The target is a DinB-like domain-containing protein from Bacteroidota.

Target sequence: MNKAQIIHELQEKHQAFTDYLEPMNQSDFLFAQPHKWSAGQQLDHLVKSTKPLLLSIRLPKFVLKLVFGKANRASKTYEGLVEKYQLKLQEGGRASAAFIPPPIDFEQKSALSNQLNKIIQQLTKGISHFTEKDLDTIILPHPLLGKITYREMMYFTICHVQHHQGLIKKALQERQH

Starting minibinder: MTPAEREFVRRVEELAERLERDPNLAEILAEQDEDADDEIRGTPEYQIKLAAVVLAMFREAAQ

Predicted structure:
Amino acid sequence: MNKAQIIHELQEKHQAFTDYLEPMNQSDFLFAQPHKWSAGQQLDHLVKSTKPLLLSIRLPKFVLKLVFGKANRASKTYEGLVEKYQLKLQEGGRASAAFIPPPIDFEQKSALSNQLNKIIQQLTKGISHFTEKDLDTIILPHPLLGKITYREMMYFTICHVQHHQGLIKKALQERQH
Amino acid sequence: MTPAEREFVRRVEELAERLERDPNLAEILAEQDEDADDEIRGTPEYQIKLAAVVLAMFREAAQ
């Protein structure tokens, strides 16, 4: 994906997620299977996962390169990044149990949803000032994926919201038979 | 890398390690970015702080 496609996908997929949550009643929002997260906790996790990206885009590019380094390889395709992410989840999915989001009340749904959309709006505005070369040169650390390019981190952000939306849908479907 | 750039990176890493041990402080500093103006954002002190917050948050939060 080029920069314009990345911006579009980030906006579309996060809007789709918050639109999915909007009509959700309290019972569905608070529901959690044993040892799994509620929809509220999924939403909180996404806010916390995207916030460092927003902050990173506010640093000068030369500071990012100085602190985090530069890429030593080409960016993966979107599909290649998603495949690696799914493989890492299979290898380490149980290790994340120690990092549990706090309980999230139903009254927090609107504020957290608005916060997530604001983060994505500001992130995509900042990315619009990156060149295609910047996206492939600047790297960021990812705890599962290691050092990945800014482009690959944007691919992660797109698939990550879809992954967590899928977990919510699966949990509610399993509750319903 | 110049001696000044090495010192900049050293200060970022030192602060990031502190913030990894104090998530509440990291969150407080991240919230201050919402109120920062362009003059403050241009200072080395702010850039060290923000880079340290970003580094600490990636090490803690990304899944």

All structures and binding effects described here come from computation rather than measurement.

The first mutant is V53F/V54F, in the binder's fourth helix. Val53 only grazes the target's Leu55, while Val54 rests against its Leu55, Ser56 and Phe68. Once these swaps are made, the predicted interaction is severely undermined. No reliable bound structure emerges. Two adjacent aromatic rings may be too bulky here, and the starting design remains the parent sequence.

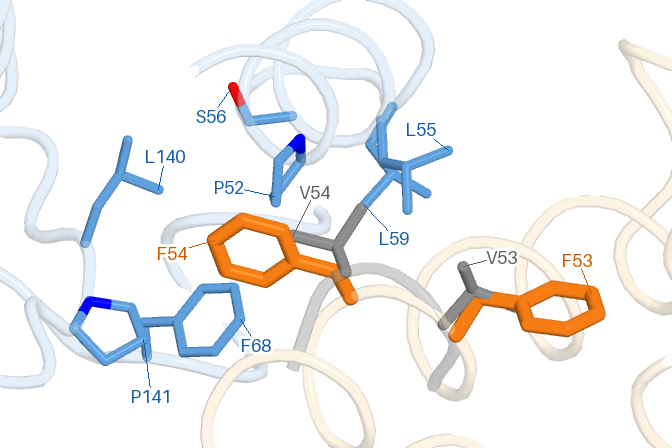
V53F/V54F, with old side chains gray, new ones orange, and target residues including Leu55, Ser56 and Phe68 blue. These views use one predicted model apiece and draw its polar contacts as dashes; the description keeps to bonds found in a majority of the models.

K49I/V54I revisits binder Val54 and also replaces Lys49, which has no steady target contact. Against the parent sequence, this mutant likely wins on predicted binding. Ile54 keeps valine's partners and adds target Leu59, while Ile49 stays off the interface. The extra carbon may fill this hydrophobic patch better, though either swap could be responsible. Both are carried forward.

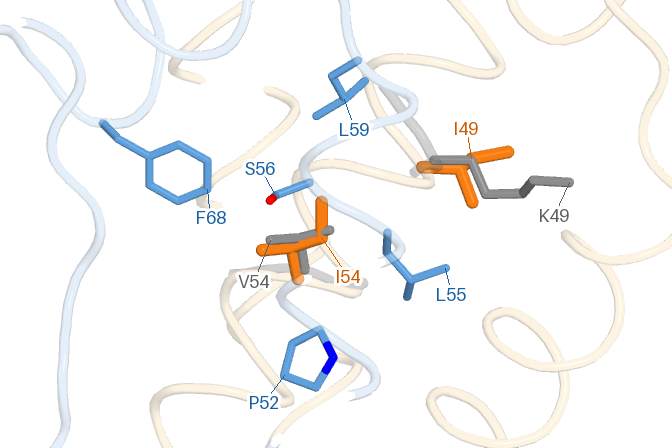
K49I/V54I, with target Leu55, Ser56, Leu59 and Phe68.

I54A trims the isoleucine that now meets target Leu55, Ser56, Leu59 and Phe68. Predicted binding after the swap is about unchanged, tentatively. Ala54 hardly reaches the target, but binder Val53 picks up target Leu55, and binder Phe58 picks up target Phe68. These neighbours may compensate for the missing bulk. The parent sequence keeps Ile54.

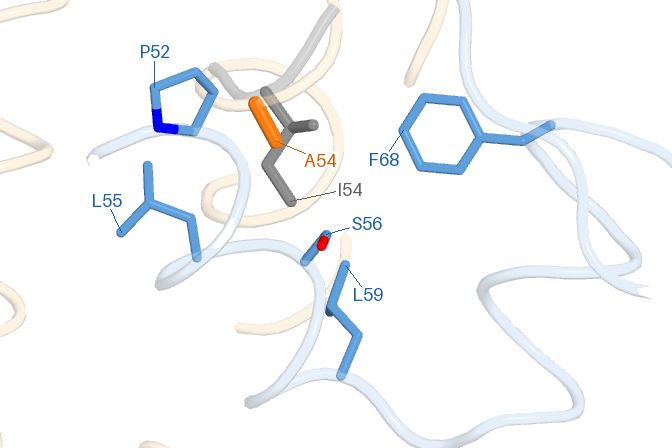
I54A, with target Leu55, Ser56, Leu59 and Phe68.

E5I replaces a first-helix glutamate that lies against target Leu66. With this swap present, the binder's hold is expected to loosen greatly. Ile5 still meets Leu66, but binder Met1 loses that contact and binder Phe8 loses target Val67. The branched side chain may shift the helix, although these small changes hardly explain so large a drop. Glu5 stays.

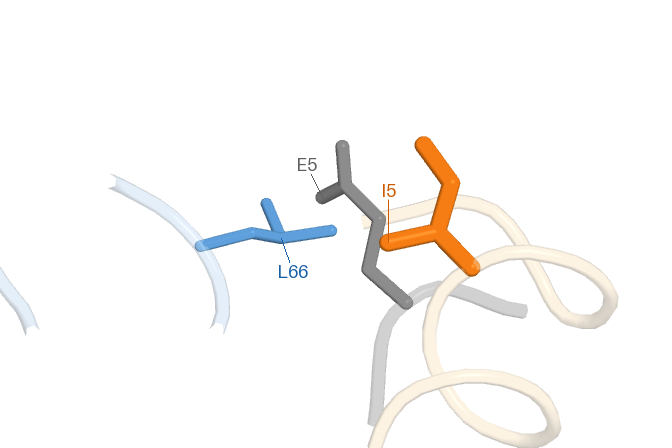
E5I, with target Leu66.

R41Y/M57D changes the binder's third-helix Arg41, which touches the like-charged target Arg58, and its fourth-helix Met57, which lies on target Lys51 and Pro52. Carrying both, the modelled complex appears far less stable than with the parent sequence. It has no dependable arrangement to inspect. Aspartate may be too short and polar to replace methionine, but tyrosine could also contribute. Neither is kept.

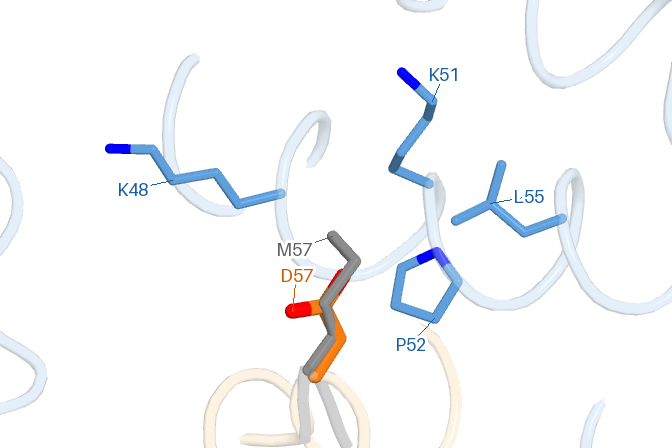
M57D, with target Lys48, Lys51, Pro52 and Leu55.

E34Q/M57G removes that same methionine side chain and neutralizes second-helix Glu34, which forms a salt bridge with target Lys51. Once the pair is introduced, the computed interaction is weakened. Gln34 has no steady partner, and Gly57 only brushes target Pro52. Losing both contacts with Lys51 probably matters, and glycine may also destabilize the helix. The parent sequence stands.

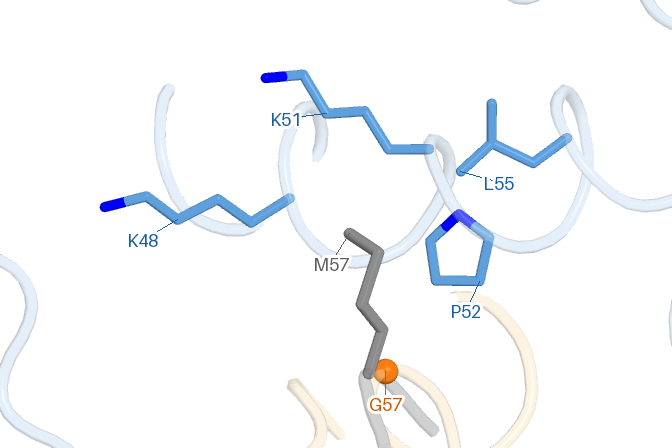
M57G, with target Lys48, Lys51, Pro52 and Leu55.

L50E/Q63S alters the binder's fourth-helix Leu50, nestled against target Leu55, Arg58 and Leu59, and its terminal Gln63, which skims target His45, Tyr85 and His160. Compared with the parent sequence, the mutant likely loses heavily on predicted binding. Glu50 retains only Leu59, Ser63 grazes target Ser96, and binder Met57 leaves target Lys51. A charge on this largely nonpolar patch is the likelier cause. Both swaps are dropped.

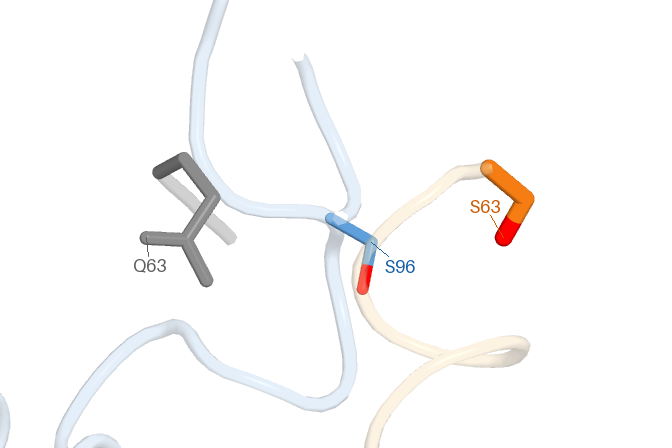
Q63S, with target Ser96 and the old binder overlaid on the new pose.

E34T/I54E replaces the binder's salt-bridge partner for target Lys51 and its isoleucine on target Leu55, Ser56, Leu59 and Phe68. Computed binding afterwards is, tentatively, much reduced. No trustworthy complex is found. Since alanine is tolerated at position 54, burying a charge seems a greater problem than losing isoleucine, and the missing salt bridge may add to it. The parent sequence is retained.

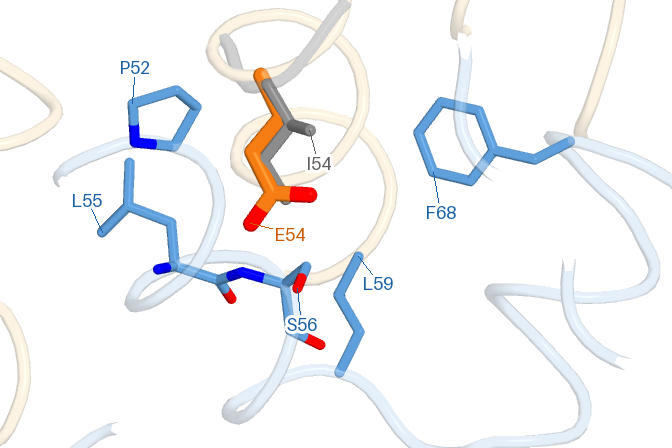
I54E overlaid on the earlier design's pose, with target Leu55, Ser56, Leu59 and Phe68.

E27D/L50N shortens second-helix Glu27, which just reaches target Lys48, and replaces the leucine on target Leu55, Arg58 and Leu59. With both present, the binder's grip is predicted to loosen. Asp27 has no steady contact, and Asn50 keeps only Leu59. Both polar replacements at position 50 shed the same partners, suggesting that leucine's nonpolar shape matters, though neither is tested alone. The mutant is set aside.

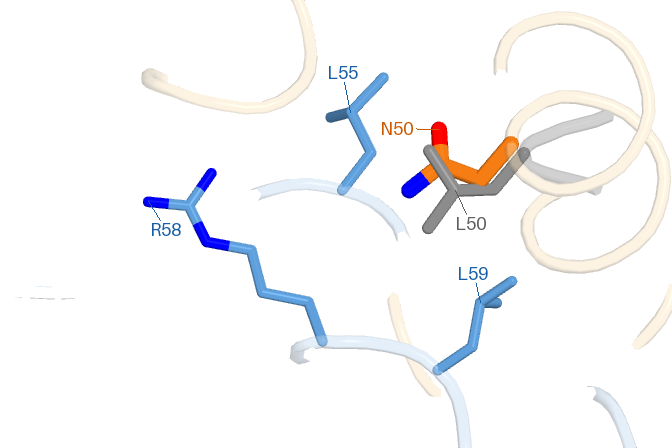
L50N, with target Leu55, Arg58 and Leu59.

E27D/A51E repeats the swap near target Lys48 and changes the binder's fourth-helix Ala51, which sits against target Val67. With this pair, the predicted complex appears much less stable than the parent's. Its contacts cannot be assigned with confidence. Glutamate probably fits poorly in the snug, nonpolar space that alanine occupies. Neither swap goes forward.

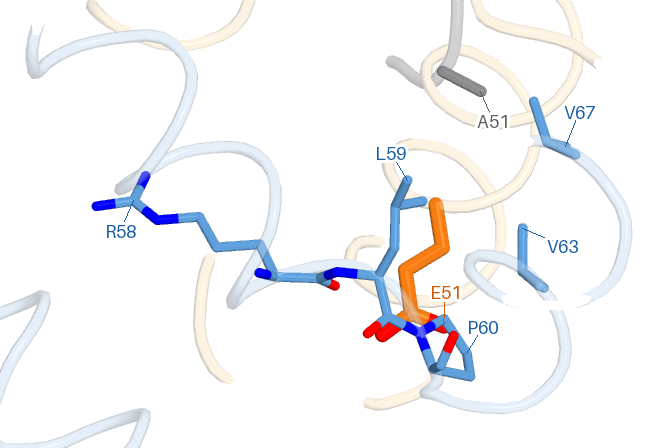
A51E overlaid on the earlier design's pose, with target Leu59, Val63 and Val67.

A36I enlarges a binder loop residue with no steady target contact. Once it is made, the modelled interaction is strengthened. Ile36 also lacks a target partner, and binder Arg41 stops pressing on target Arg58, though their charges remain close. The contacts do not clearly explain the gain; isoleucine may steady the binder's own loop. A36I joins the parent sequence.

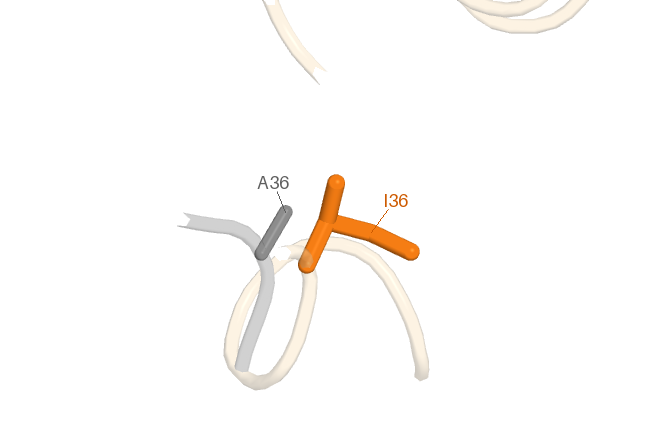
A36I, with no target residue near enough to draw.

A30G/R41K changes second-helix Ala30, lightly touching target Lys51 and Leu55, and binder Arg41, near target Arg58. Against the parent sequence, the pair likely loses by a wide margin on predicted binding. Gly30 keeps the light contacts, Lys41 has no steady partner, and binder Glu34 even gains a salt bridge to Arg58. Nothing there explains the loss, but glycine may weaken the helix. Both swaps are discarded.

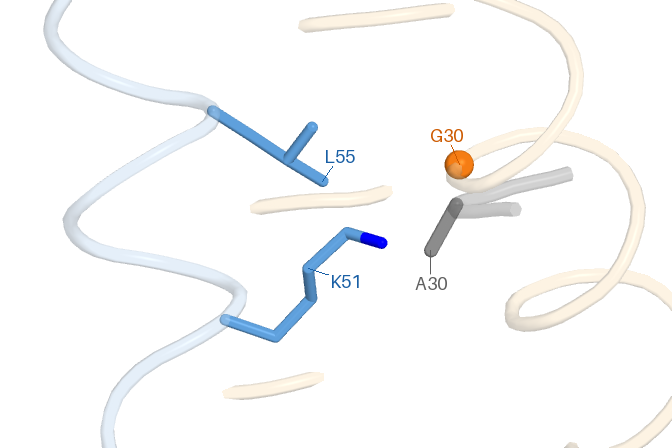
A30G, with target Lys51 and Leu55.

F58Y/E60M lies late in the binder's fourth helix. Phe58 contacts target Pro52, Leu53, Leu140, Pro141 and Met153, while Glu60 skims target Phe99. Predicted binding after these swaps is tentatively improved. Tyr58 trades Leu53 and Leu140 for target Pro143, and Met60 has no steady contact. Binder Ala61 also reaches Pro143, and binder Gln63 gains a backbone hydrogen bond to target Ser96. The helix end may sit better, though neither swap can be credited alone. Both enter the parent sequence.

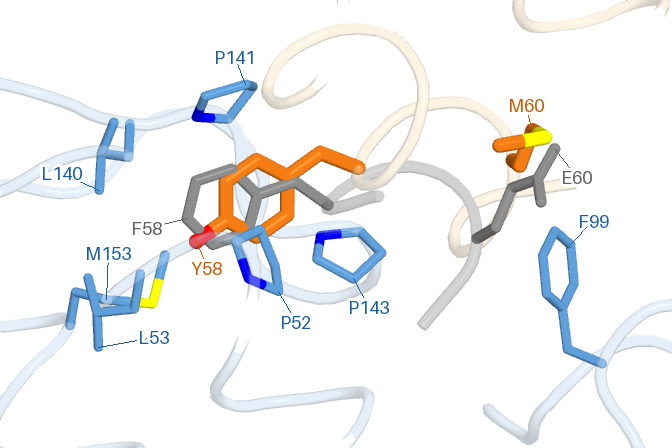
F58Y/E60M, with target Pro52, Phe99, Pro141, Pro143 and Met153.

F8Q/Q63R replaces first-helix Phe8, which covers target Val63, Leu66 and Val67, and the glutamine bonded to target Ser96. With both present, the binder's hold is expected to stay about the same. Gln8 merely grazes Leu66, while Arg63 keeps the backbone hydrogen bond. Either the ring is dispensable or arginine offsets its loss. The parent sequence is unchanged.

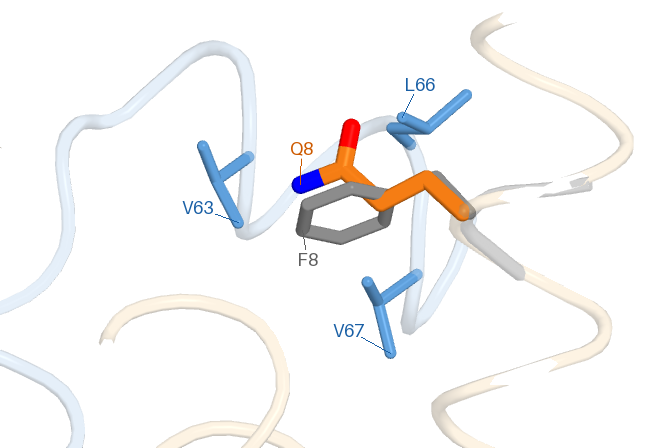
F8Q, with target Val63, Leu66 and Val67.

L55F enlarges the binder's own Leu55, a fourth-helix residue resting on target Phe68. Carrying it, the computed complex appears far less stable than the parent's. Phe55 keeps Phe68 and adds target Val67, but binder Tyr58 loses target Pro143, and the hydrogen bond to target Ser96 disappears. The ring may lever the helix end away, so a local gain costs contacts elsewhere. Leucine stays.

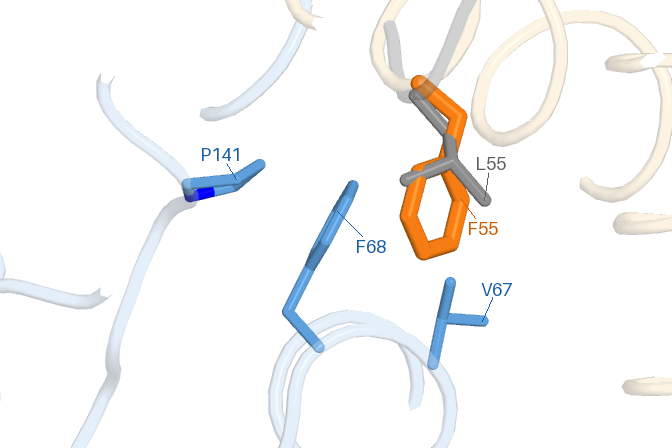
L55F, with target Val67, Phe68 and Pro141.

A51D/Y58W changes the binder's alanine against target Val67 and its tyrosine among target Pro52, Pro141, Pro143 and Met153. Once these swaps are made, the predicted interaction is sharply undermined. No convincing binding arrangement remains. As with glutamate, an acid at position 51 may be costly to bury, and tryptophan may also crowd its site. Neither is adopted.

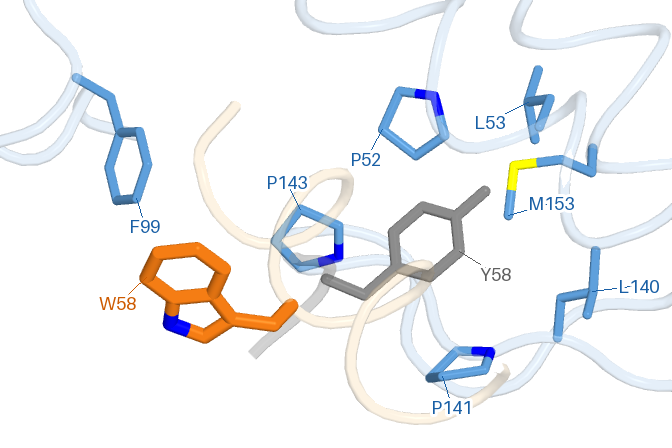
Y58W, with target Pro52, Pro141, Pro143 and Met153.

The best design carries A36I/K49I/V54I/F58Y/E60M and is predicted to bind far better than the start.

Final sequence: MTPAEREFVRRVEELAERLERDPNLAEILAEQDEDIDDEIRGTPEYQIILAAVILAMYRMAAQ

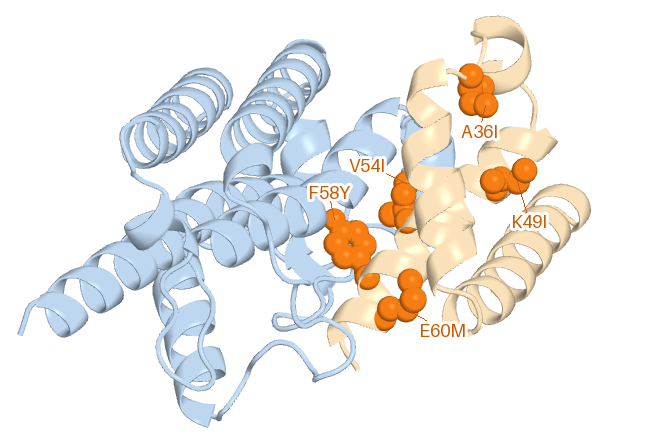
The whole final complex, with the target pale blue, the binder pale orange, and side chains that differ from the start as orange spheres.

The predictions favor a binder whose fourth helix lays well-fitted nonpolar side chains along the target's surface from Pro52 to Phe68. On the binder, that means leucine at 50 and 55, a small alanine at 51, isoleucine at 54 (where alanine also serves) and methionine at 57. Tyrosine at 58, introduced alongside Met60, suits the target's cluster of prolines.

Around this core, binder Asp33 and Glu34 pair with target Arg58 and Lys51, respectively. The first helix covers target Leu66 and Val67, with glutamate preferred to isoleucine at binder position 5. Residues off the interface count too, as the binder's Ile36 shows.

The predictions disfavor phenylalanine at binder position 55. Less certainly, because the evidence comes from paired swaps, they also argue against acids at 50, 51, 54 or 57, asparagine at 50, aromatic rings at both 53 and 54, and glycine within the helices.